Reading a nanobody interface with HybE, mutant by mutant

One arginine on HybE, a [NiFe]-hydrogenase assembly chaperone from Burkholderiales, offers a binder a positive charge, a long side chain to lean against and an accessible backbone. The 115-residue nanobody followed here starts out using all of them. Every structure and binding change below is the prediction of a computational model, not an observation.

Target sequence: MSQAQAVADRVQALEQRFAAIERERMAGLPFLHPGLRVQAIGVAPLAAEPAVLTGILLTPWFMNLVRLPLRPLDALAGLASGWAGVGLRVSRRIGQQPLDMLGGVEPGLGVFESASLFSPMGEFVDQAAAVAAALEVLHQLHRPTPAPTAPLPTPAAPSRRGFLMGRSAGVAR

Starting nanobody: QLQLVESGGGLVQAGGSMRLSCAASRNIPDYVMGWHRQAPGKQRELVAKIYKGATYYADSVKGRFTISRDNTKNTVYLQMNSLKVEDTAVYYCAAIHMENGAEYWGQGTQVTVSS

In silico complex, binder last:
Amino acid sequence: MSQAQAVADRVQALEQRFAAIERERMAGLPFLHPGLRVQAIGVAPLAAEPAVLTGILLTPWFMNLVRLPLRPLDALAGLASGWAGVGLRVSRRIGQQPLDMLGGVEPGLGVFESASLFSPMGEFVDQAAAVAAALEVLHQLHRPTPAPTAPLPTPAAPSRRGFLMGRSAGVAR
Amino acid sequence: QLQLVESGGGLVQAGGSMRLSCAASRNIPDYVMGWHRQAPGKQRELVAKIYKGATYYADSVKGRFTISRDNTKNTVYLQMNSLKVEDTAVYYCAAIHMENGAEYWGQGTQVTVSS
């Protein structure tokens, strides 16, 4: 199997698992955005970590940065390979940003890590608006920045839902 | 890992009231908390969910059951009024982490409604 096919299969598994979570665990809750669907945005290996996929996962109730191994690992193998334990947080550097990522595991997907960007998703009028925001976040995270430019602000209050948005809309790219 | 422990179950006569509690091992503001139940020979079914101020109830319990939470005590409650024999079941507390959809379950507490 080519690496490109392995990446495509992992992206599909990620999307399918979270679509199932929406149906099985989140159904009936009033904060689900009816105009959004589960979609992975820019989930791909980075040159420095070809065995790790990084990108954004959109759902009707959150937008998250995600990291997951190209080859699925169960919880024990994930720990042995340095992935965060389920429900535990680990600091990861994505671009120039240190991000506090939450470890998780799901059937058929294995271990993954996530950091909240938006939750809930009510500020997005539709899928295209959410995708555009996701692409802008990816651009900001990977922008080459000379040391001491205005850093991406860390929120003064610890709120996972407002991590990037807690810096106010002043980091629009 | 989040751990959930239910309490408050037992025997009650039809028409009576009972309150279940679910103690969580850590802060729960980022979780959808819920109660499910499984009657003998039946599939587990959702009873109620709560996330912050938003609630959802199964049709079979609307108006009789109330879910609530006290984040200072990391505890979720299910107030059950006007109990019926068909409410007899093992009641399970569940939590779903909003950030990644992760699901956690308690061990259950028996509720028996006698006629």

Numbering is sequential along each chain, with no antibody scheme. The arginine is target R25, met by binder K49 from the CDR2 loop and I96, G101 and E103 from CDR3. CDR1 and CDR2 cover the target loop from A27 to F31, while CDR3 extends to the target's strands. Each mutant is compared with its parent sequence, the best design up to that point.

Introduced into the binder, E99Y gives a predicted affinity that is severely compromised. In CDR3, E99 forms a salt bridge with target R89, lies against L102 and S116, and hydrogen-bonds to N64 and the S116 backbone. The mutant cannot be placed reliably on the target, so its contacts are unknown, but a rigid ring may be too bulky here. E99 stays.

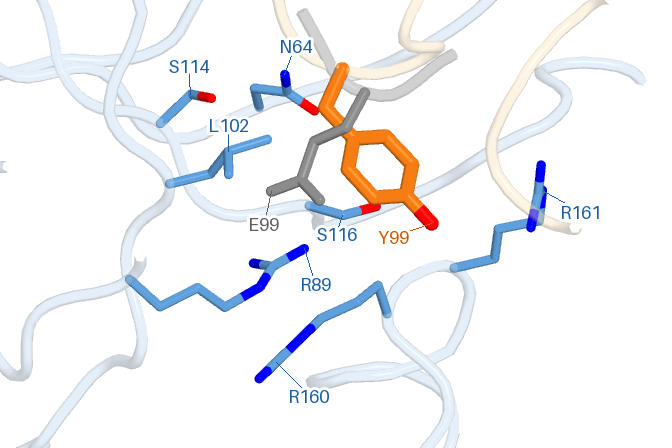
E99Y overlaid on the parent's pose, with the old side chain gray, the new one orange and target residues including N64, R89, L102 and S116 blue. Each close-up shows one of several predicted models, with close polar atoms joined by dashes; the text counts only contacts that most of the models share.

E99Q in the binder is expected to raise affinity for the target. Glutamine gives up the salt bridge but keeps contact with target N64, L102 and S116, and it trades the bond to the S116 backbone for hydrogen bonds with S114. Binder M98 loses touch with target M26. A neutral amide of similar size can donate as well as accept hydrogen bonds, which may suit these strands. This mutant becomes the parent sequence.

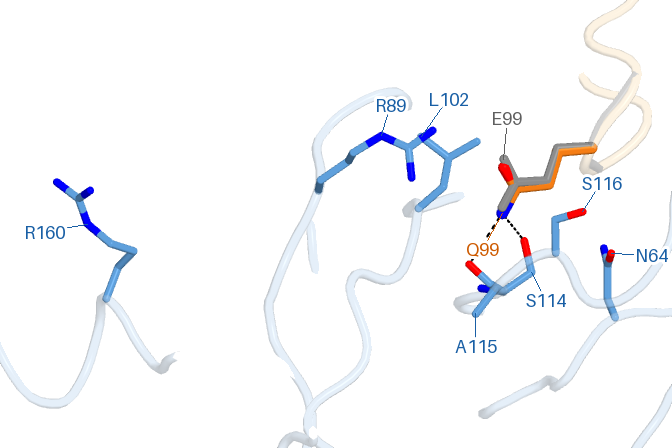
E99Q beside target N64, R89, L102, S114 and S116.

The computed binding call for Y104F is essentially no change. This CDR3 ring only grazes target V86 with or without its hydroxyl, so little seems to be at stake. The parent sequence keeps Y104.

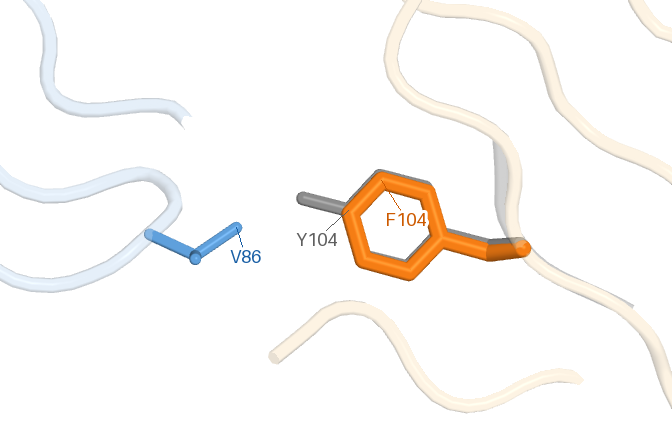
Y104F with target V86.

Following N100Q, the binder is predicted to bind less tightly. In CDR3, N100 rests on target F112. The longer glutamine keeps that contact, reaches target L102 and hydrogen-bonds to its backbone and to S114, while binder H97 loses its own contact with L102. Displacing a neighbour may offset the new bonds, though the contacts do not settle the cause. N100 stays.

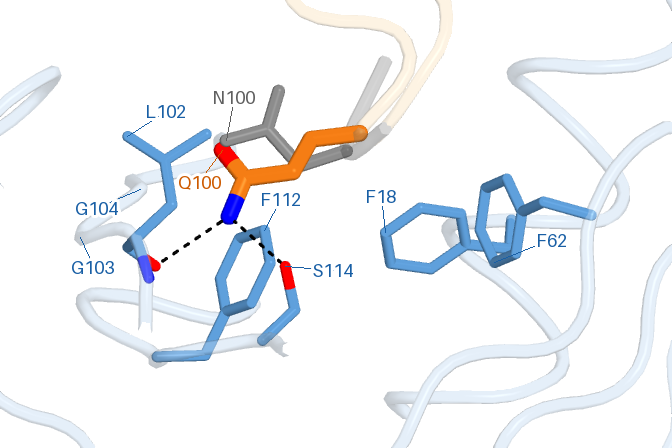
N100Q near target L102, F112 and S114.

After I96D, the modelled affinity is far lower. I96 in CDR3 lies against target R25, and the aspartate mutant has no dependable bound structure. An acid beside an arginine looks attractive, but the position probably needs isoleucine's nonpolar surface, which a short, charged side chain cannot supply. The substitution is dropped.

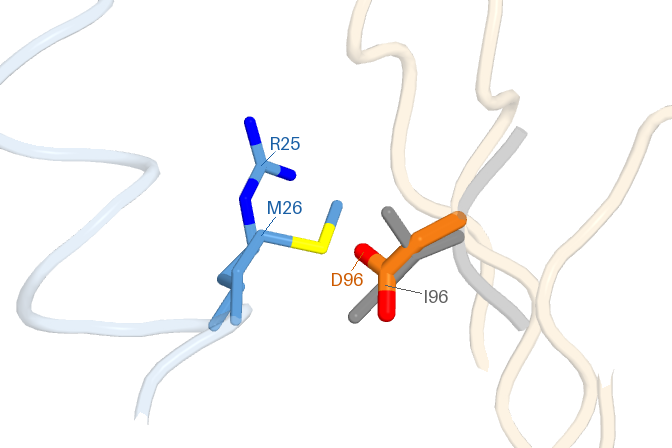
I96D beside target R25 and M26.

Once A54Y+G101M is made, the binder is expected to grip the target more tightly than the parent sequence does. In CDR2, A54 touches target P30, whereas tyrosine covers F31 too. In CDR3, M101 keeps glycine's backbone hydrogen bond to target R25 and adds a side chain among F18, I21, M26, W61 and F62.

The surroundings adjust as well. Binder M98 regains target M26 but loses its backbone bond to W61, binder N100 reaches target L102, binder Q99 rearranges its bonding to target S114, and binder Q1 leaves target V86. Burying a flexible methionine in a hydrophobic pocket is a plausible source of the gain, but neither substitution is tested alone, so neither can take the credit. Both enter the parent sequence.

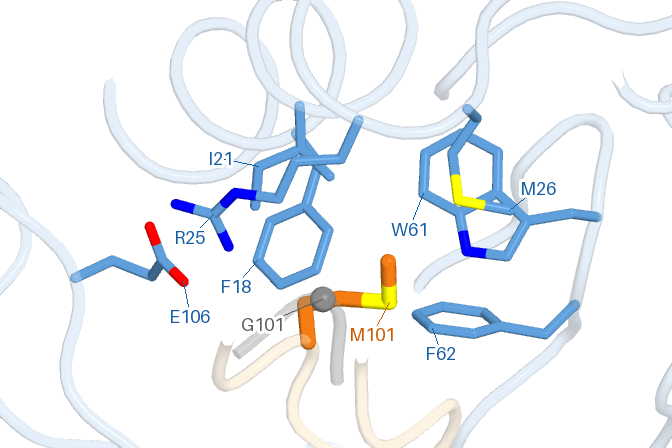
G101M among target F18, I21, M26, W61 and F62.

Introduced together, K49E+K52W give a much weaker predicted affinity. Both positions are in CDR2. E49 still touches target L29 but lacks lysine's hydrogen bond to the R25 backbone, and W52 merely brushes target S119 and P120, where K52 has no stable contact. Binder I96 also loses target R25, and binder V32 shifts from target L29 to F31. A carboxylate cannot donate a hydrogen bond to a backbone carbonyl, which may matter, although the two effects cannot be separated. Neither is kept.

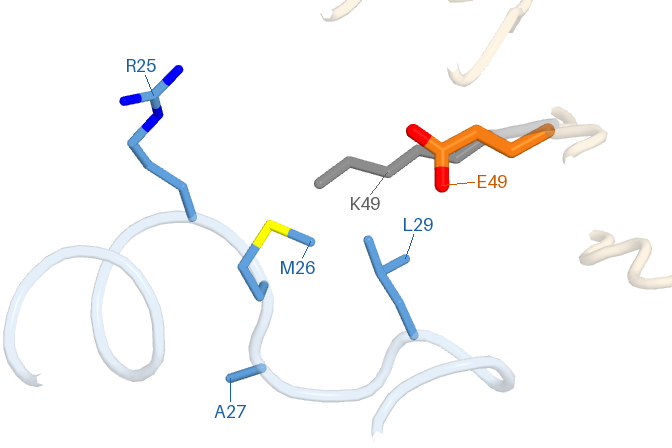
K49E near target R25, A27 and L29.

Q99E in the binder is expected to leave affinity about intact. In the current parent sequence, Q99 hydrogen-bonds to target R89. Glutamate makes this a salt bridge and retains the backbone bonds to target N64 and S114. Glutamine's earlier advantage therefore seems to depend on its surroundings, which now include Y54 and M101. Q99 stays.

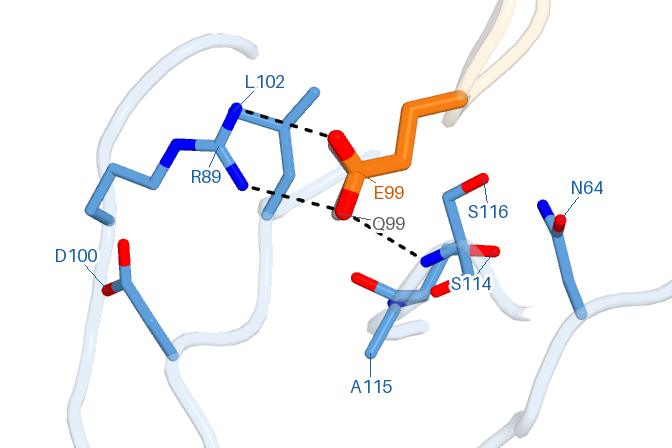
Q99E beside target N64, R89, S114 and S116.

The computed binding call for Y51D is a loss. Y51 in CDR2 sits against target F31, which aspartate hardly reaches. A small, charged group is probably a poor substitute for a ring beside phenylalanine, and the parent sequence keeps its tyrosine.

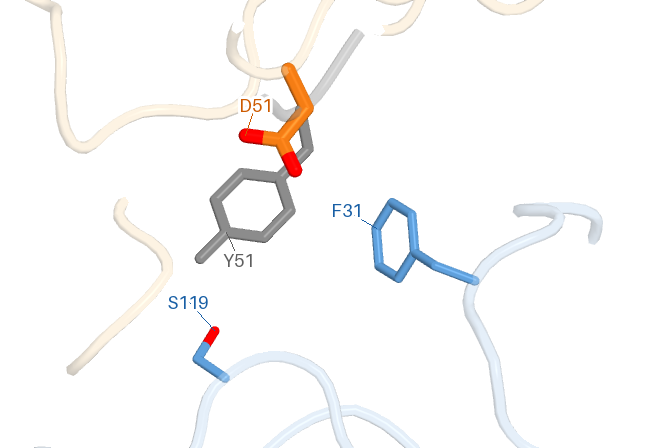
Y51D with target F31 and S119.

Following Y56L, the binder is predicted to bind more tightly. Y56 in CDR2 contacts target G28, while leucine contacts both G28 and L29. Binder E103 no longer lies against target R25, though their salt bridge remains. The branched aliphatic side chain may fit this loop better than a flat ring does. L56 is carried forward.

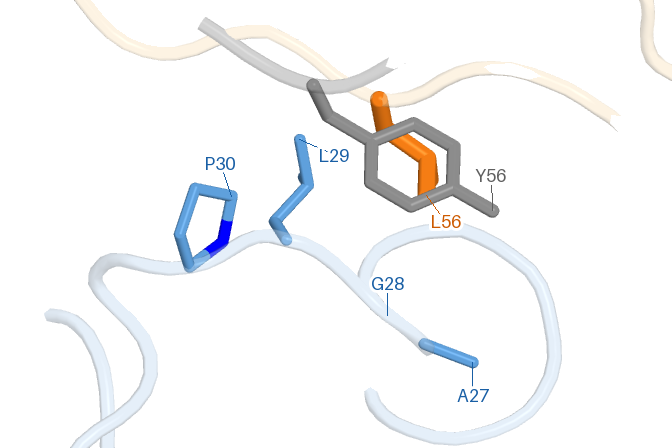
Y56L along target A27, G28, L29 and P30.

After K49H, the modelled affinity is far lower. Histidine stays against target L29 but loses the hydrogen bond to the R25 backbone, presumably because it lacks lysine's reach and dependable charge. New hydrogen bonds from binder Q1 to the target V86 backbone and from binder Y51 to target S119 evidently do not compensate. K49 stays.

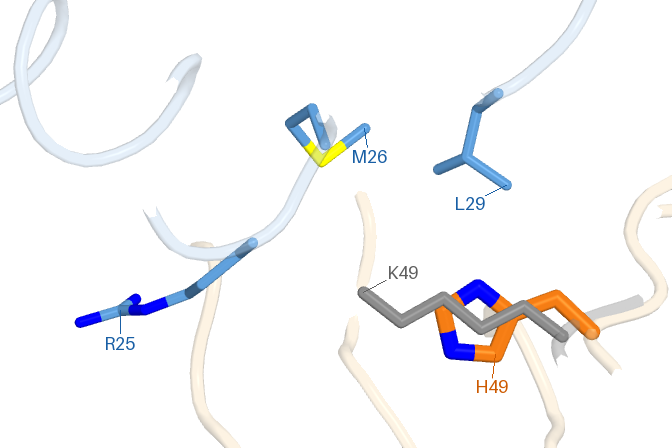
K49H near target R25, M26 and L29.

Once Y51L+M98P is made, the binder is expected to grip far more loosely than the parent sequence does. Y51 normally meets target F31, and M98 in CDR3 nestles among target M26, F31 and W61. No trustworthy arrangement emerges for the mutant complex. Leucine removes an aromatic ring, while proline removes a long side chain and constrains the backbone, so either or both could be responsible. The pair is discarded.

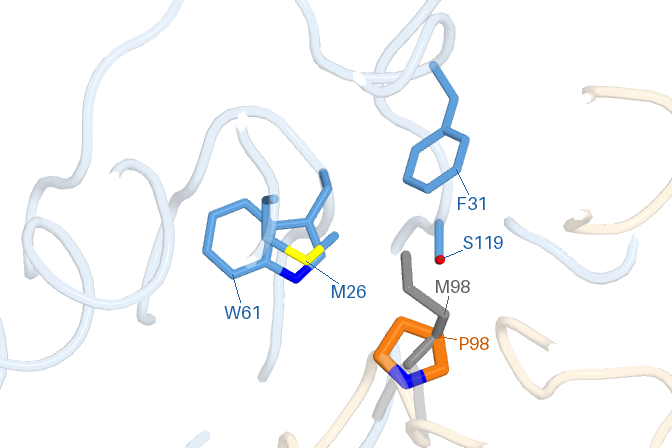
M98P among target M26, F31 and W61.

Introduced into the binder, Q99K gives a reduced predicted affinity. Its backbone bonds to target N64 and S114 survive, but the hydrogen bond to R89 and the contacts with L102 and S116 disappear. Lysine puts a positive charge near target R89, and repulsion would explain why glutamine and glutamate both do better. Q99 is retained.

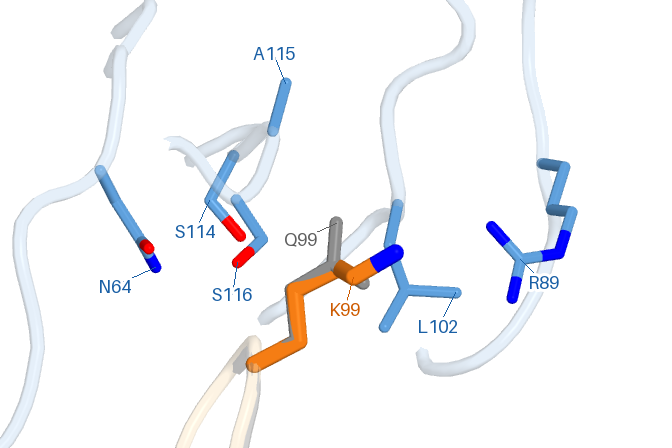
Q99K beside target N64, R89, L102 and S114.

K49Q in the binder is expected to lower affinity. Again the contact with target L29 persists and the bond to the R25 backbone goes, although binder E103 settles back against R25. Glutamine can donate hydrogen bonds, so lysine's length or charge is probably what counts. The parent sequence is unchanged.

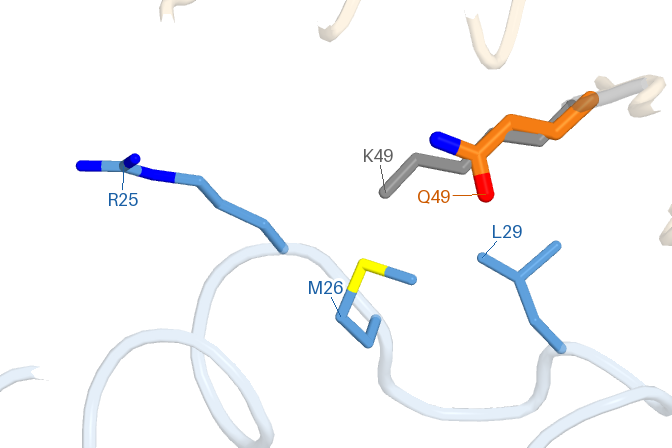
K49Q near target R25, M26 and L29.

The computed binding call for V32R is a large loss. V32 in CDR1 touches target L29, and arginine keeps that contact while adding a hydrogen bond to the R25 backbone. Binder K49 gains a bond to the target A27 backbone, but binder L56 loses target L29, and binder Q99 loses target R89 and changes how it bonds to S114. A long, charged residue in a compact nonpolar spot may unsettle the wider interface. V32 stays.

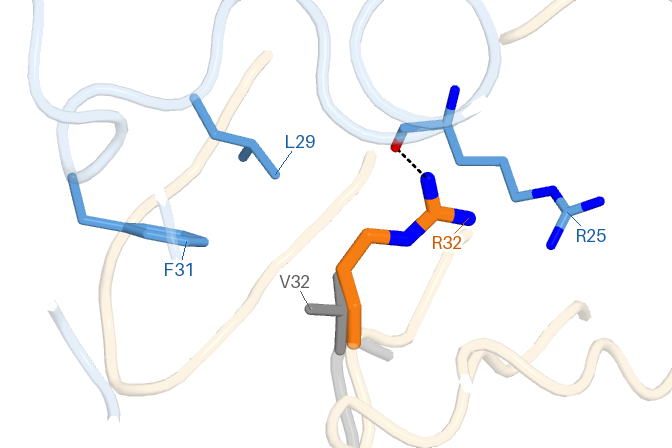
V32R with target R25, L29 and F31.

The best design overall carries A54Y+Y56L+E99Q+G101M. It is predicted to bind far better than the starting nanobody, through a confidently modelled interface.

Final sequence: QLQLVESGGGLVQAGGSMRLSCAASRNIPDYVMGWHRQAPGKQRELVAKIYKGYTLYADSVKGRFTISRDNTKNTVYLQMNSLKVEDTAVYYCAAIHMQNMAEYWGQGTQVTVSS

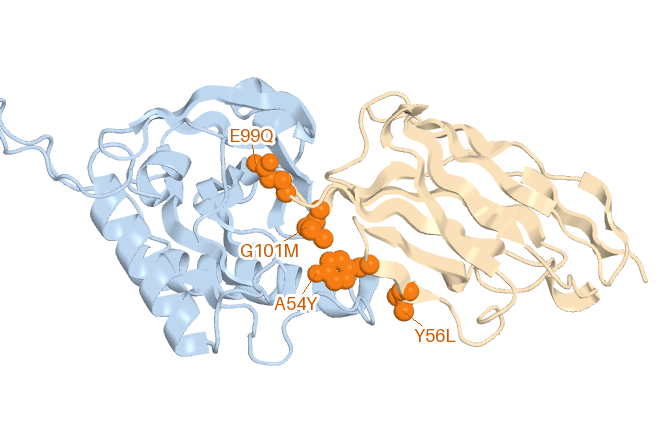
The whole final complex, with the target pale blue, the binder pale orange and the side chains that differ from the start as orange spheres.

The predictions favor a binder that covers the target's G28 to F31 loop with nonpolar surface: a compact valine at binder position 32, an aromatic ring at 51 and leucine at 56. Tyrosine at 54 and methionine at 101 are favored as a pair, with M101 joining M98 in the hydrophobic patch around target M26 and W61. At target R25, they favor binder K49 bonding to the backbone and I96 lying alongside, with E103 supplying a salt bridge. Against the strands, they favor glutamine or glutamate at binder position 99 and asparagine over glutamine at 100.

They disfavor replacing binder K49, placing aspartate at 51 or 96, arginine at 32, or lysine or tyrosine at 99, and combining leucine at 51 with proline at 98. On this surface, an added hydrogen bond appears to be worth little if the neighbouring contacts suffer for it.